# Nanobody design against a bacterial PIN domain nuclease

The target is a bacterial PIN domain nuclease: MKDKVFIDTNIFVYAFLKNKSNRIEFQKNKCARELLKNLSNNNINTISTQVCGEYYSALSKYKIPDKTIQQSLDSILEATKVQAITKNSIIKCLSLKNKYNYSYWDSLILSSALESGSSILYSEDMQNNQIINGHLTIKNPFYEILL

The starting nanobody, numbered sequentially along its chain: QVQLVESGGGPVEAGGSLRLSCAASGRTEGRWNMAWFRQAPGKEREFLSVLDLLLIETSIADSVKGRFTMSRDPAKITVYLQMNGLKPEDTAVYYCAAAGLLSDSEISLREKYDDWGQGTQVTVSS

This is the structural model for those sequences.
């Protein structure tokens, strides 16, 4: 019944960071939190082990205390299905990189999203509404915020 | 769809302490806020505290600030309410509640919480 979606790292990062002094960043925070609320009620939410590592790294760069980062990541792990990166994931990643000309790391996200059986990938960094391999649609939830 | 089970209530003498626990089980995905409320006889449910599980931030109602502390088990979705310096007016049924992501203006609103436990009785004698 519920559709499976894949959530890229920056959705969680924006949902965490409340920068009220930067209007665009705060709008992204509100948008990301509303997206996660809606997906929690309506979808099967998938991430990969890459997303876990990137989330940890991103919050570390913002000087968030390590204990806080670990607890937040524990909550994300409990709230999502986690796709492991395997040798096959890497092989598909390289094929997707050659086909769509995204970075290695974005292509690995695409690989994991396809392997999870997701129909939608939520990501800021890739082209909004692009359809990957005829199955996976990329959605940028922040596309409208610059208006 | 999530099951919430409170424990740790009971009788306690004024000035004493209790630690309440709330264990979440079942369909826990999407539960980003867990809160404590209480209801004294003849009164409305009163917001006490909330933990945002993504931000790892707590908010505490002014009425219990300095006496009550909310925390979580690092390894699982279990939250605690540590209650110190208990008074007879703290006598109530204490409820655990869960919700998705809430804004700062929504955290104290009982109608924004989708899941509730059965409650645990705390009785403070003088």
């Amino acid at each position: 019944m519920k559709d499976k979606v894949f959530i890229d790292t920056n959705i969680f990062v924006y949902a965490f960071l409340k920068n009220k002094s930067n209007r665009i960043e705060f709008q992204k925070n509100k948008c990301a939190r509303e997206l996660l609320k809606n997906l929690s009620n309506n979808n099967i939410n998938t991430i990969s082990t890459q997303v876990c590592g990137e989330y940890y790294s991103a919050l570390s760069k913002y000087k968030i205390p390590d204990k806080t980062i670990q607890q937040s990541l524990d909550s994300i792990l409990e709230a999502t299905k986690v796709q492991a990166i395997t040798k096959n994931s890497i092989i598909k990643c390289l094929s997707l990189k050659n086909k769509y000309n995204y970075s290695y790391w974005d292509s690995l996200i695409l690989s994991s999203a396809l392997e999870s059986g997701s129909s939608i990938l939520y990501s800021e960094d890739m082209q909004n509404n692009q359809i990957i391999n005829g199955h996976l649609t990329i959605k940028n939830p922040f596309y409208e915020i610059l208006l | 769809q999530v099951q919430l089970v409170e424990s740790g209530g009971g009788p306690v003498e004024a000035g004493g302490s209790l630690r309440l626990s709330c264990a979440a089980s079942g369909r826990t995905e999407g539960r980003w806020n867990m809160a404590w409320f209480r209801q004294a006889p003849g009164k409305e449910r009163e917001f006490l505290s909330v933990l945002d599980l993504l931000l790892i931030e707590t908010s505490i109602a002014d009425s219990v600030k300095g006496r009550f502390t909310m925390s979580r088990d690092p390894a699982k979705i279990t939250v605690y309410l540590q209650m110190n310096g208990l008074k007879p007016e703290d006598t109530a049924v204490y409820y655990c509640a869960a919700a998705g992501l809430l804004s700062d203006s929504e955290i104290s609103l009982r109608e924004k919480y989708d899941d509730w436990g059965q409650g645990t009785q705390v009785t403070v004698s003088s």

All structures and effects on binding here are computed, and none has been tested in an experiment.

## CDR2 and the target's helices

What happens with L54I, which moves the branch point of a CDR2 side chain?

Result: L54I is predicted to improve binding and becomes the current lead. Leu54 rests against the target's Ala15 and Ile76, while Ile54 meets Ala15 and Phe16, keeping the backbone hydrogen bond to target Ser72. Isoleucine's shape may suit this hydrophobic patch better. The binder's Trp32 also gains contact with target Thr80, but loses Ser75 and a hydrogen bond to Ser40.

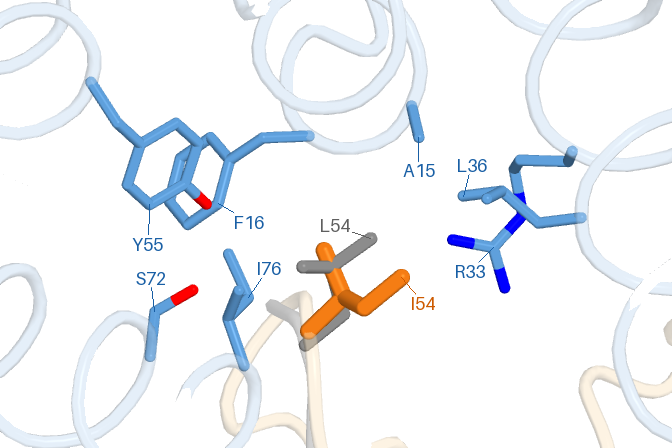
L54I, with the old side chain gray, the new one orange, and target residues including Ala15, Phe16, Ser72 and Ile76 blue. Only one of the repeated predictions is pictured each time, with dashes for its possible hydrogen bonds; the text goes by what most predictions agree on, which may be fewer bonds.

How does the design respond to I56A, further along CDR2?

Result: The modelled interaction gets weaker, and the swap is dropped. Ile56 lies along the target's helical Thr68, Gln71 and Ser72, whereas alanine only grazes Thr68 and Gln71. A methyl group is probably too short to cover this surface.

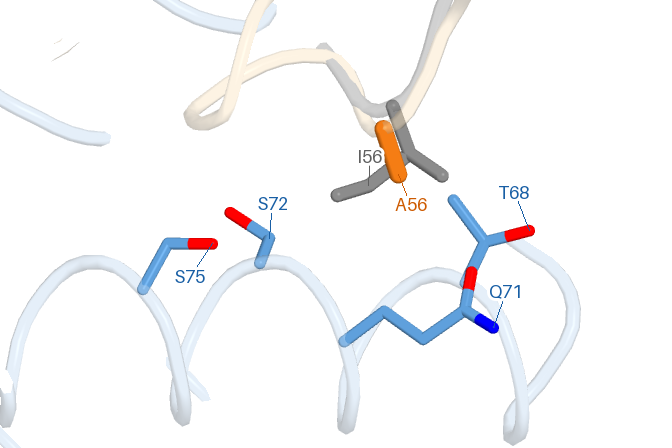
I56A beside target Thr68, Gln71, Ser72 and Ser75.

## The CDR3 side of the interface

What does G100E/L101Y do, adding an acid and an aromatic ring to CDR3?

Result: The pair underperforms badly in silico and is discarded. In the current lead, Gly100 brushes target Ser40, and Leu101 leans on target Arg33 and Lys37. The variant cannot be placed reliably on the target. Crowding or lost backbone flexibility could be responsible, but neither swap can be blamed individually.

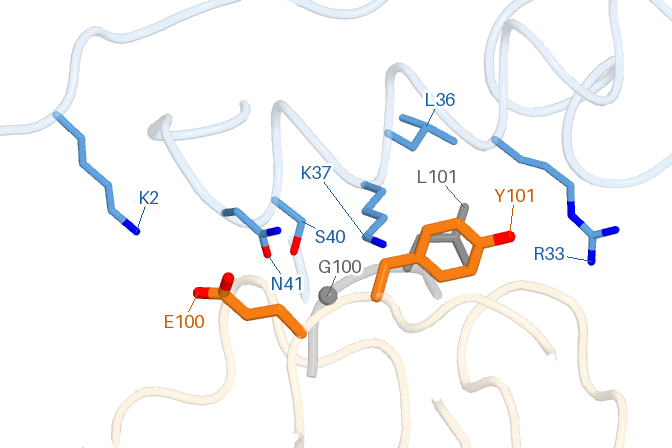
G100E/L101Y with target residues including Arg33, Lys37 and Ser40.

And D114F, near the end of CDR3?

Result: D114F is predicted to impair binding severely, so aspartate stays. Asp114 makes only glancing contact with target Asn41, and the variant has no dependable binding arrangement. So faint a contact does not explain so large a loss.

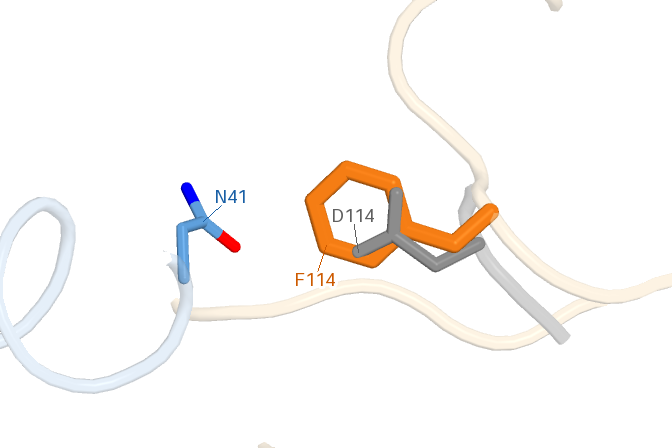
D114F near target Asn41.

## Contacts across the three loops

What comes of E29F/L55T, which alters CDR1 and CDR2 together?

Result: This variant outperforms the current lead in silico, and both swaps carry forward. Glu29 touches target Ala79 and forms a salt bridge with Lys81; Phe29 gives up that bridge and settles against Ala79 and Thr80. Leu55 spans the target's Phe16, Lys18 and Arg33, of which the smaller Thr55 keeps only Phe16. Burying the new ring may help, but this step cannot separate the two swaps.

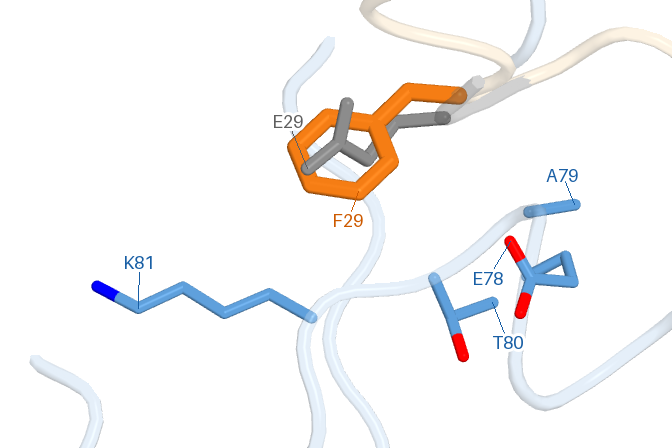
E29F beside target Glu78, Ala79, Thr80 and Lys81.

Does L101I, an exchange of isomers in CDR3, make a difference?

Result: L101I underperforms in silico and is set aside. Both side chains lie against the target's Arg33 and Lys37, so the contacts leave the loss unexplained. Branching next to the backbone may fit this part of the loop less well.

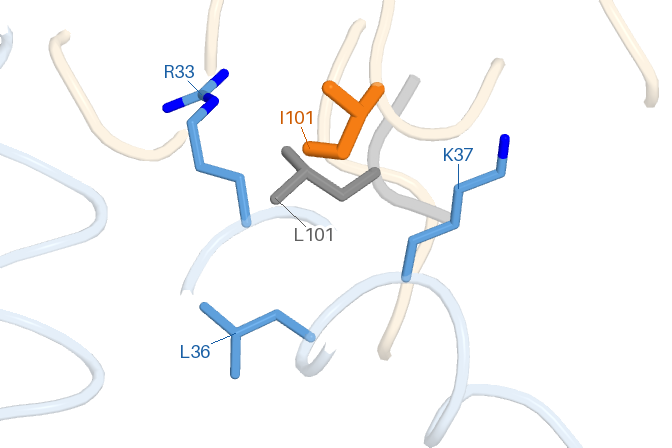
L101I with target Arg33, Leu36 and Lys37.

What about shortening a CDR2 side chain with L53V?

Result: Predicted binding weakens, and Leu53 stays. Either residue hydrogen-bonds to target Ser75 through its backbone. Elsewhere, the binder's Asp52 gains a salt bridge with target Lys18, while its framework Arg72 loses a hydrogen bond to the backbone of target Gln71. The cost may therefore be indirect.

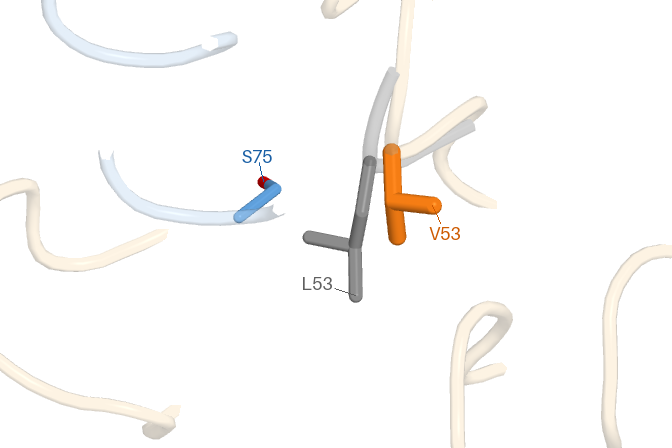
L53V next to target Ser75.

How does I56L/K112E fare, combining a CDR2 isomer with a CDR3 charge reversal?

Result: The modelled interaction is about as strong as before, and neither swap is kept. Leu56 holds on to target Gln71 and Ser72 but loses Thr68. Glu112 forms a salt bridge with target Lys37, where Lys112 has no lasting partner. The effects may cancel, or both may be small.

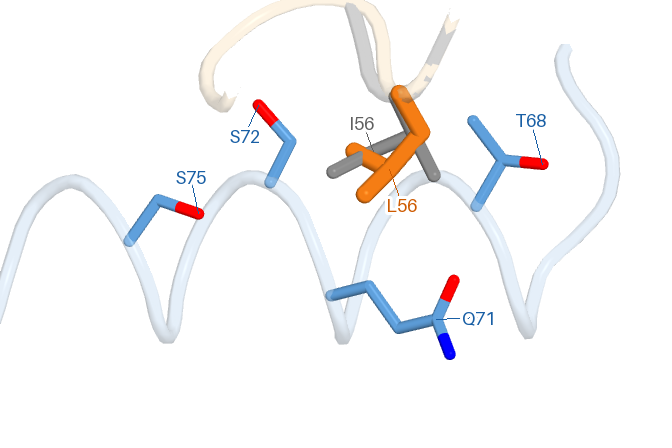
I56L against target Thr68, Gln71, Ser72 and Ser75.

What follows from L53R/T55F, which puts larger side chains into CDR2?

Result: Binding is predicted to suffer greatly, and the current lead stands. Beforehand, the Leu53 backbone bonds to target Ser75 and Thr55 touches target Phe16. Afterward, no trustworthy arrangement of the complex emerges. The added bulk or charge may be hard to accommodate, though either swap could be the cause.

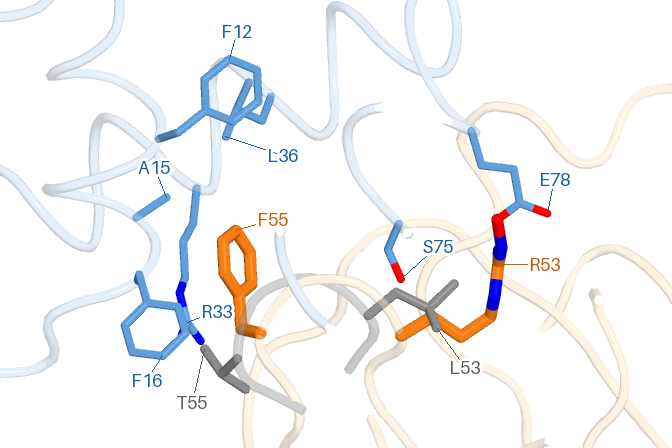
L53R/T55F among target residues including Phe16, Arg33 and Ser75.

What does an aromatic ring do in CDR3 when it arrives as L101F?

Result: The modelled interaction gets stronger, making this the current lead. Leu101 contacts target Arg33 and Lys37, while Phe101 keeps just Arg33. Aromatic rings can pair well with arginine's flat, charged end, which may contribute here.

The benefit could also come through CDR1. The binder's Arg27 now meets target Lys2, its Phe29 reaches target Leu36, and its Trp32 hydrogen-bonds to that leucine's backbone while letting go of target Ile76.

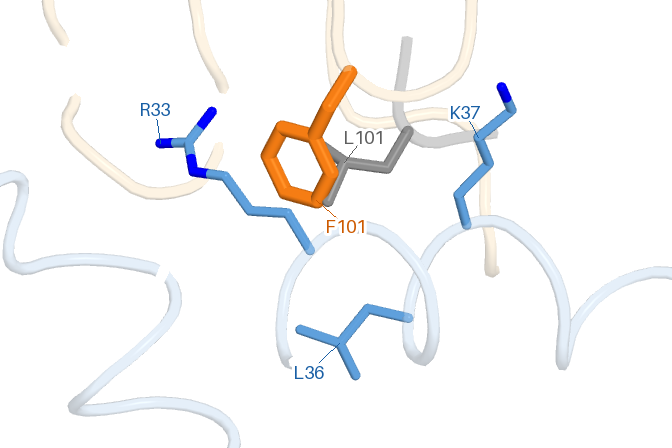
L101F beside target Arg33, Leu36 and Lys37.

Where does I56L/F101L, with leucine in both CDR2 and CDR3, leave the design?

Result: It underperforms in silico and is not adopted. Leu56 loses target Thr68, and the binder's Ile54 loses a contact with target Ile76 that it has in the current lead. Leu101 still touches target Arg33, but without a ring. Since this undoes the previous step, F101L is a plausible cause, although I56L may contribute.

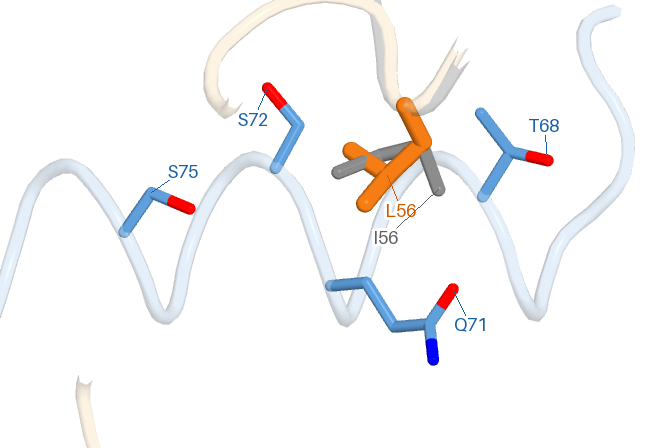
I56L alongside target Thr68, Gln71, Ser72 and Ser75.

## CDR1 and positions away from the target

What is the effect of W32L, trading CDR1's tryptophan for leucine?

Result: The modelled interaction becomes far weaker, so Trp32 remains. Tryptophan sits against the target's Leu36 and Ala79 and hydrogen-bonds to the Leu36 backbone, whereas Leu32 touches only target Arg33. The binder's Ile54 also loses target Ala15 and Ile76. New contacts, including a salt bridge from binder Asp104 to target Lys20, do not compensate. The broad indole ring probably spans these helices in a way leucine cannot.

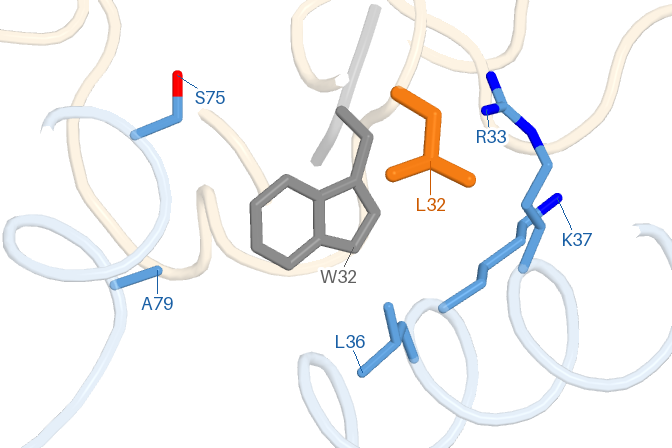
W32L with target residues including Arg33, Leu36 and Ala79.

Does it matter if R110P puts a proline into CDR3?

Result: Predicted binding is essentially unchanged, and the current lead keeps Arg110. Neither residue makes persistent contact with the target, which may be why such a drastic change in chemistry is tolerated.

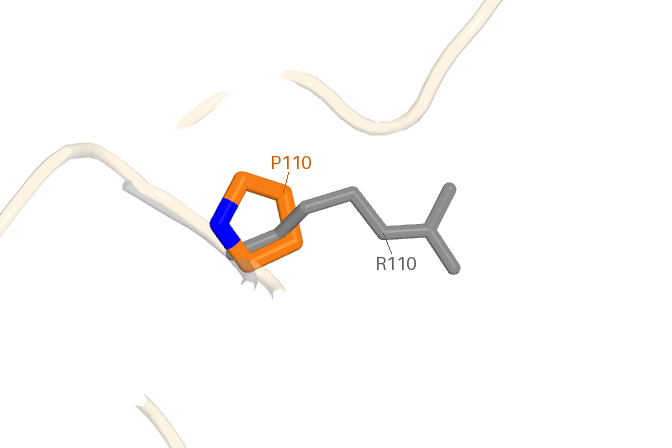
R110P, with no target residue close enough to be drawn.

How about F29Y/I56P, adding a hydroxyl in CDR1 and a proline in CDR2?

Result: The pair is predicted to impair binding and is left behind. By now Phe29 nestles among the target's Ile7, Leu36, Leu39, Ser40, Asn45, Ala79 and Thr80, with a backbone hydrogen bond to Ser40. Tyr29 meets only Ile44, Ala79 and Thr80 on the target, and Pro56 retains only target Gln71. The largely hydrophobic pocket may disfavor a hydroxyl, and proline may cover too little of the helix, but their shares are unknown.

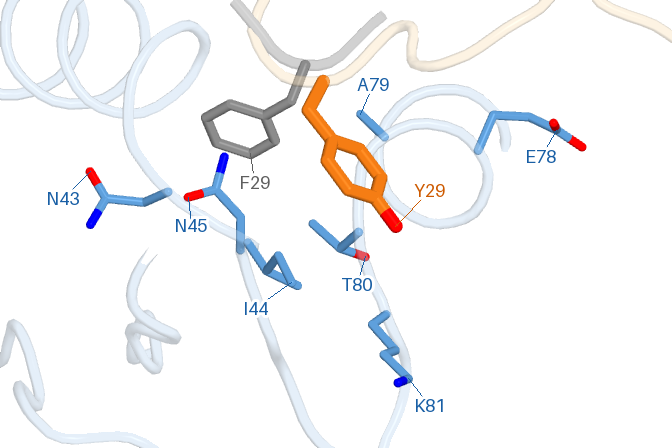
F29Y near target residues including Ile44, Asn45, Ala79 and Thr80.

What changes with N33T/I56L, in CDR1 and CDR2?

Result: The variant roughly ties the current lead in silico and does not replace it. Neither Asn33 nor Thr33 on the binder engages the target steadily. Here Leu56 preserves isoleucine's contacts with target Thr68, Gln71 and Ser72, suggesting that leucine can do much the same job.

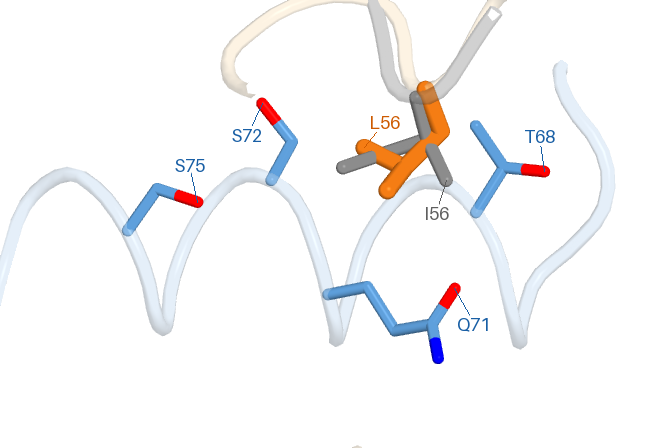
I56L with target Thr68, Gln71, Ser72 and Ser75.

## The surface around target Phe16 and Arg33

What happens when I54T brings a polar group into CDR2?

Result: I54T is predicted to impair binding sharply, and Ile54 is retained. Isoleucine contacts the target's Ala15, Phe16 and Ile76, with a backbone hydrogen bond to Ser72. Threonine keeps only Phe16 and hydrogen-bonds to target Arg33 instead. The nanobody shifts position, and its Phe29 loses target Ile7 and Leu39. Threonine branches like isoleucine, so the likely problem is its smaller size and greater polarity.

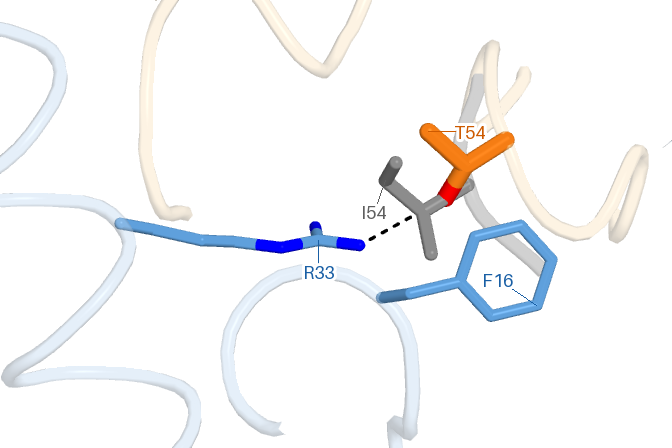
I54T beside target Phe16 and Arg33, with the old binder laid onto the new pose.

What does W32L/F101L do, replacing aromatic residues in CDR1 and CDR3?

Result: It underperforms by a wide margin in silico and is rejected. Leu32 loses tryptophan's hold on target Leu36 and Ala79 and finds no stable partner, while Leu101 keeps target Arg33 and adds Leu36. Target Lys18 trades its salt bridge with binder Glu57 for one with Asp104. W32L alone causes a large predicted loss, so it probably accounts for much of this one.

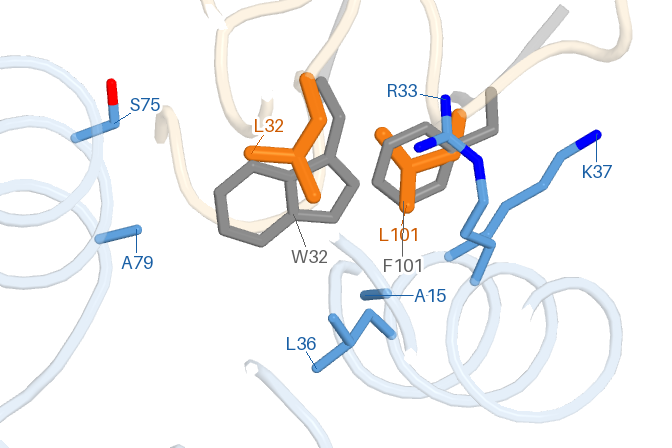
W32L/F101L among target residues including Arg33, Leu36 and Ala79.

## The interface as a whole

The best design carries E29F/L54I/L55T/L101F. It far outperforms the starting nanobody in silico, with moderate confidence in its predicted interface.

Its sequence is: QVQLVESGGGPVEAGGSLRLSCAASGRTFGRWNMAWFRQAPGKEREFLSVLDLITIETSIADSVKGRFTMSRDPAKITVYLQMNGLKPEDTAVYYCAAAGFLSDSEISLREKYDDWGQGTQVTVSS

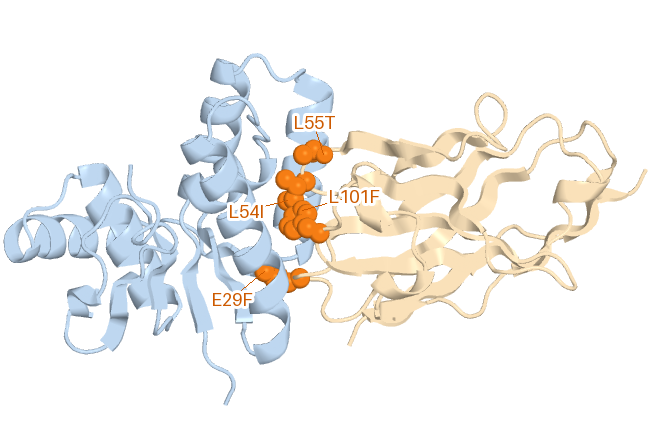
The final complex, with the target pale blue, the binder pale orange, and side chains that differ from the start as orange spheres.

The predictions favor well-fitted hydrophobic side chains on all three loops. In CDR1, that means tryptophan at position 32, spanning target Leu36 and Ala79, and phenylalanine at 29, in the pocket lined by target Ile7, Leu36 and Leu39, though position 29 is never changed alone. In CDR3, position 101 faces target Arg33 and prefers phenylalanine to leucine, and leucine to isoleucine.

In CDR2, the models favor isoleucine at 54 for the target's Ala15, Phe16 and Ile76. Position 56 suits isoleucine, or perhaps leucine, along target Thr68, Gln71 and Ser72. Leucine is preferred to valine at 53, and threonine is accommodated at 55. Polar links surround these contacts: the binder's Asp52 and Glu57 form salt bridges with target Arg33 and Lys18, and its Arg72 hydrogen-bonds to target Gln71 and Ser75.

The predictions argue against shrinking binder positions 32 or 56, or putting a small polar residue at 54. They also strongly disfavor D114F and the pairs G100E/L101Y and L53R/T55F. A new salt bridge or hydrogen bond is not expected to make up for losing the hydrophobic fit at positions 32 and 54.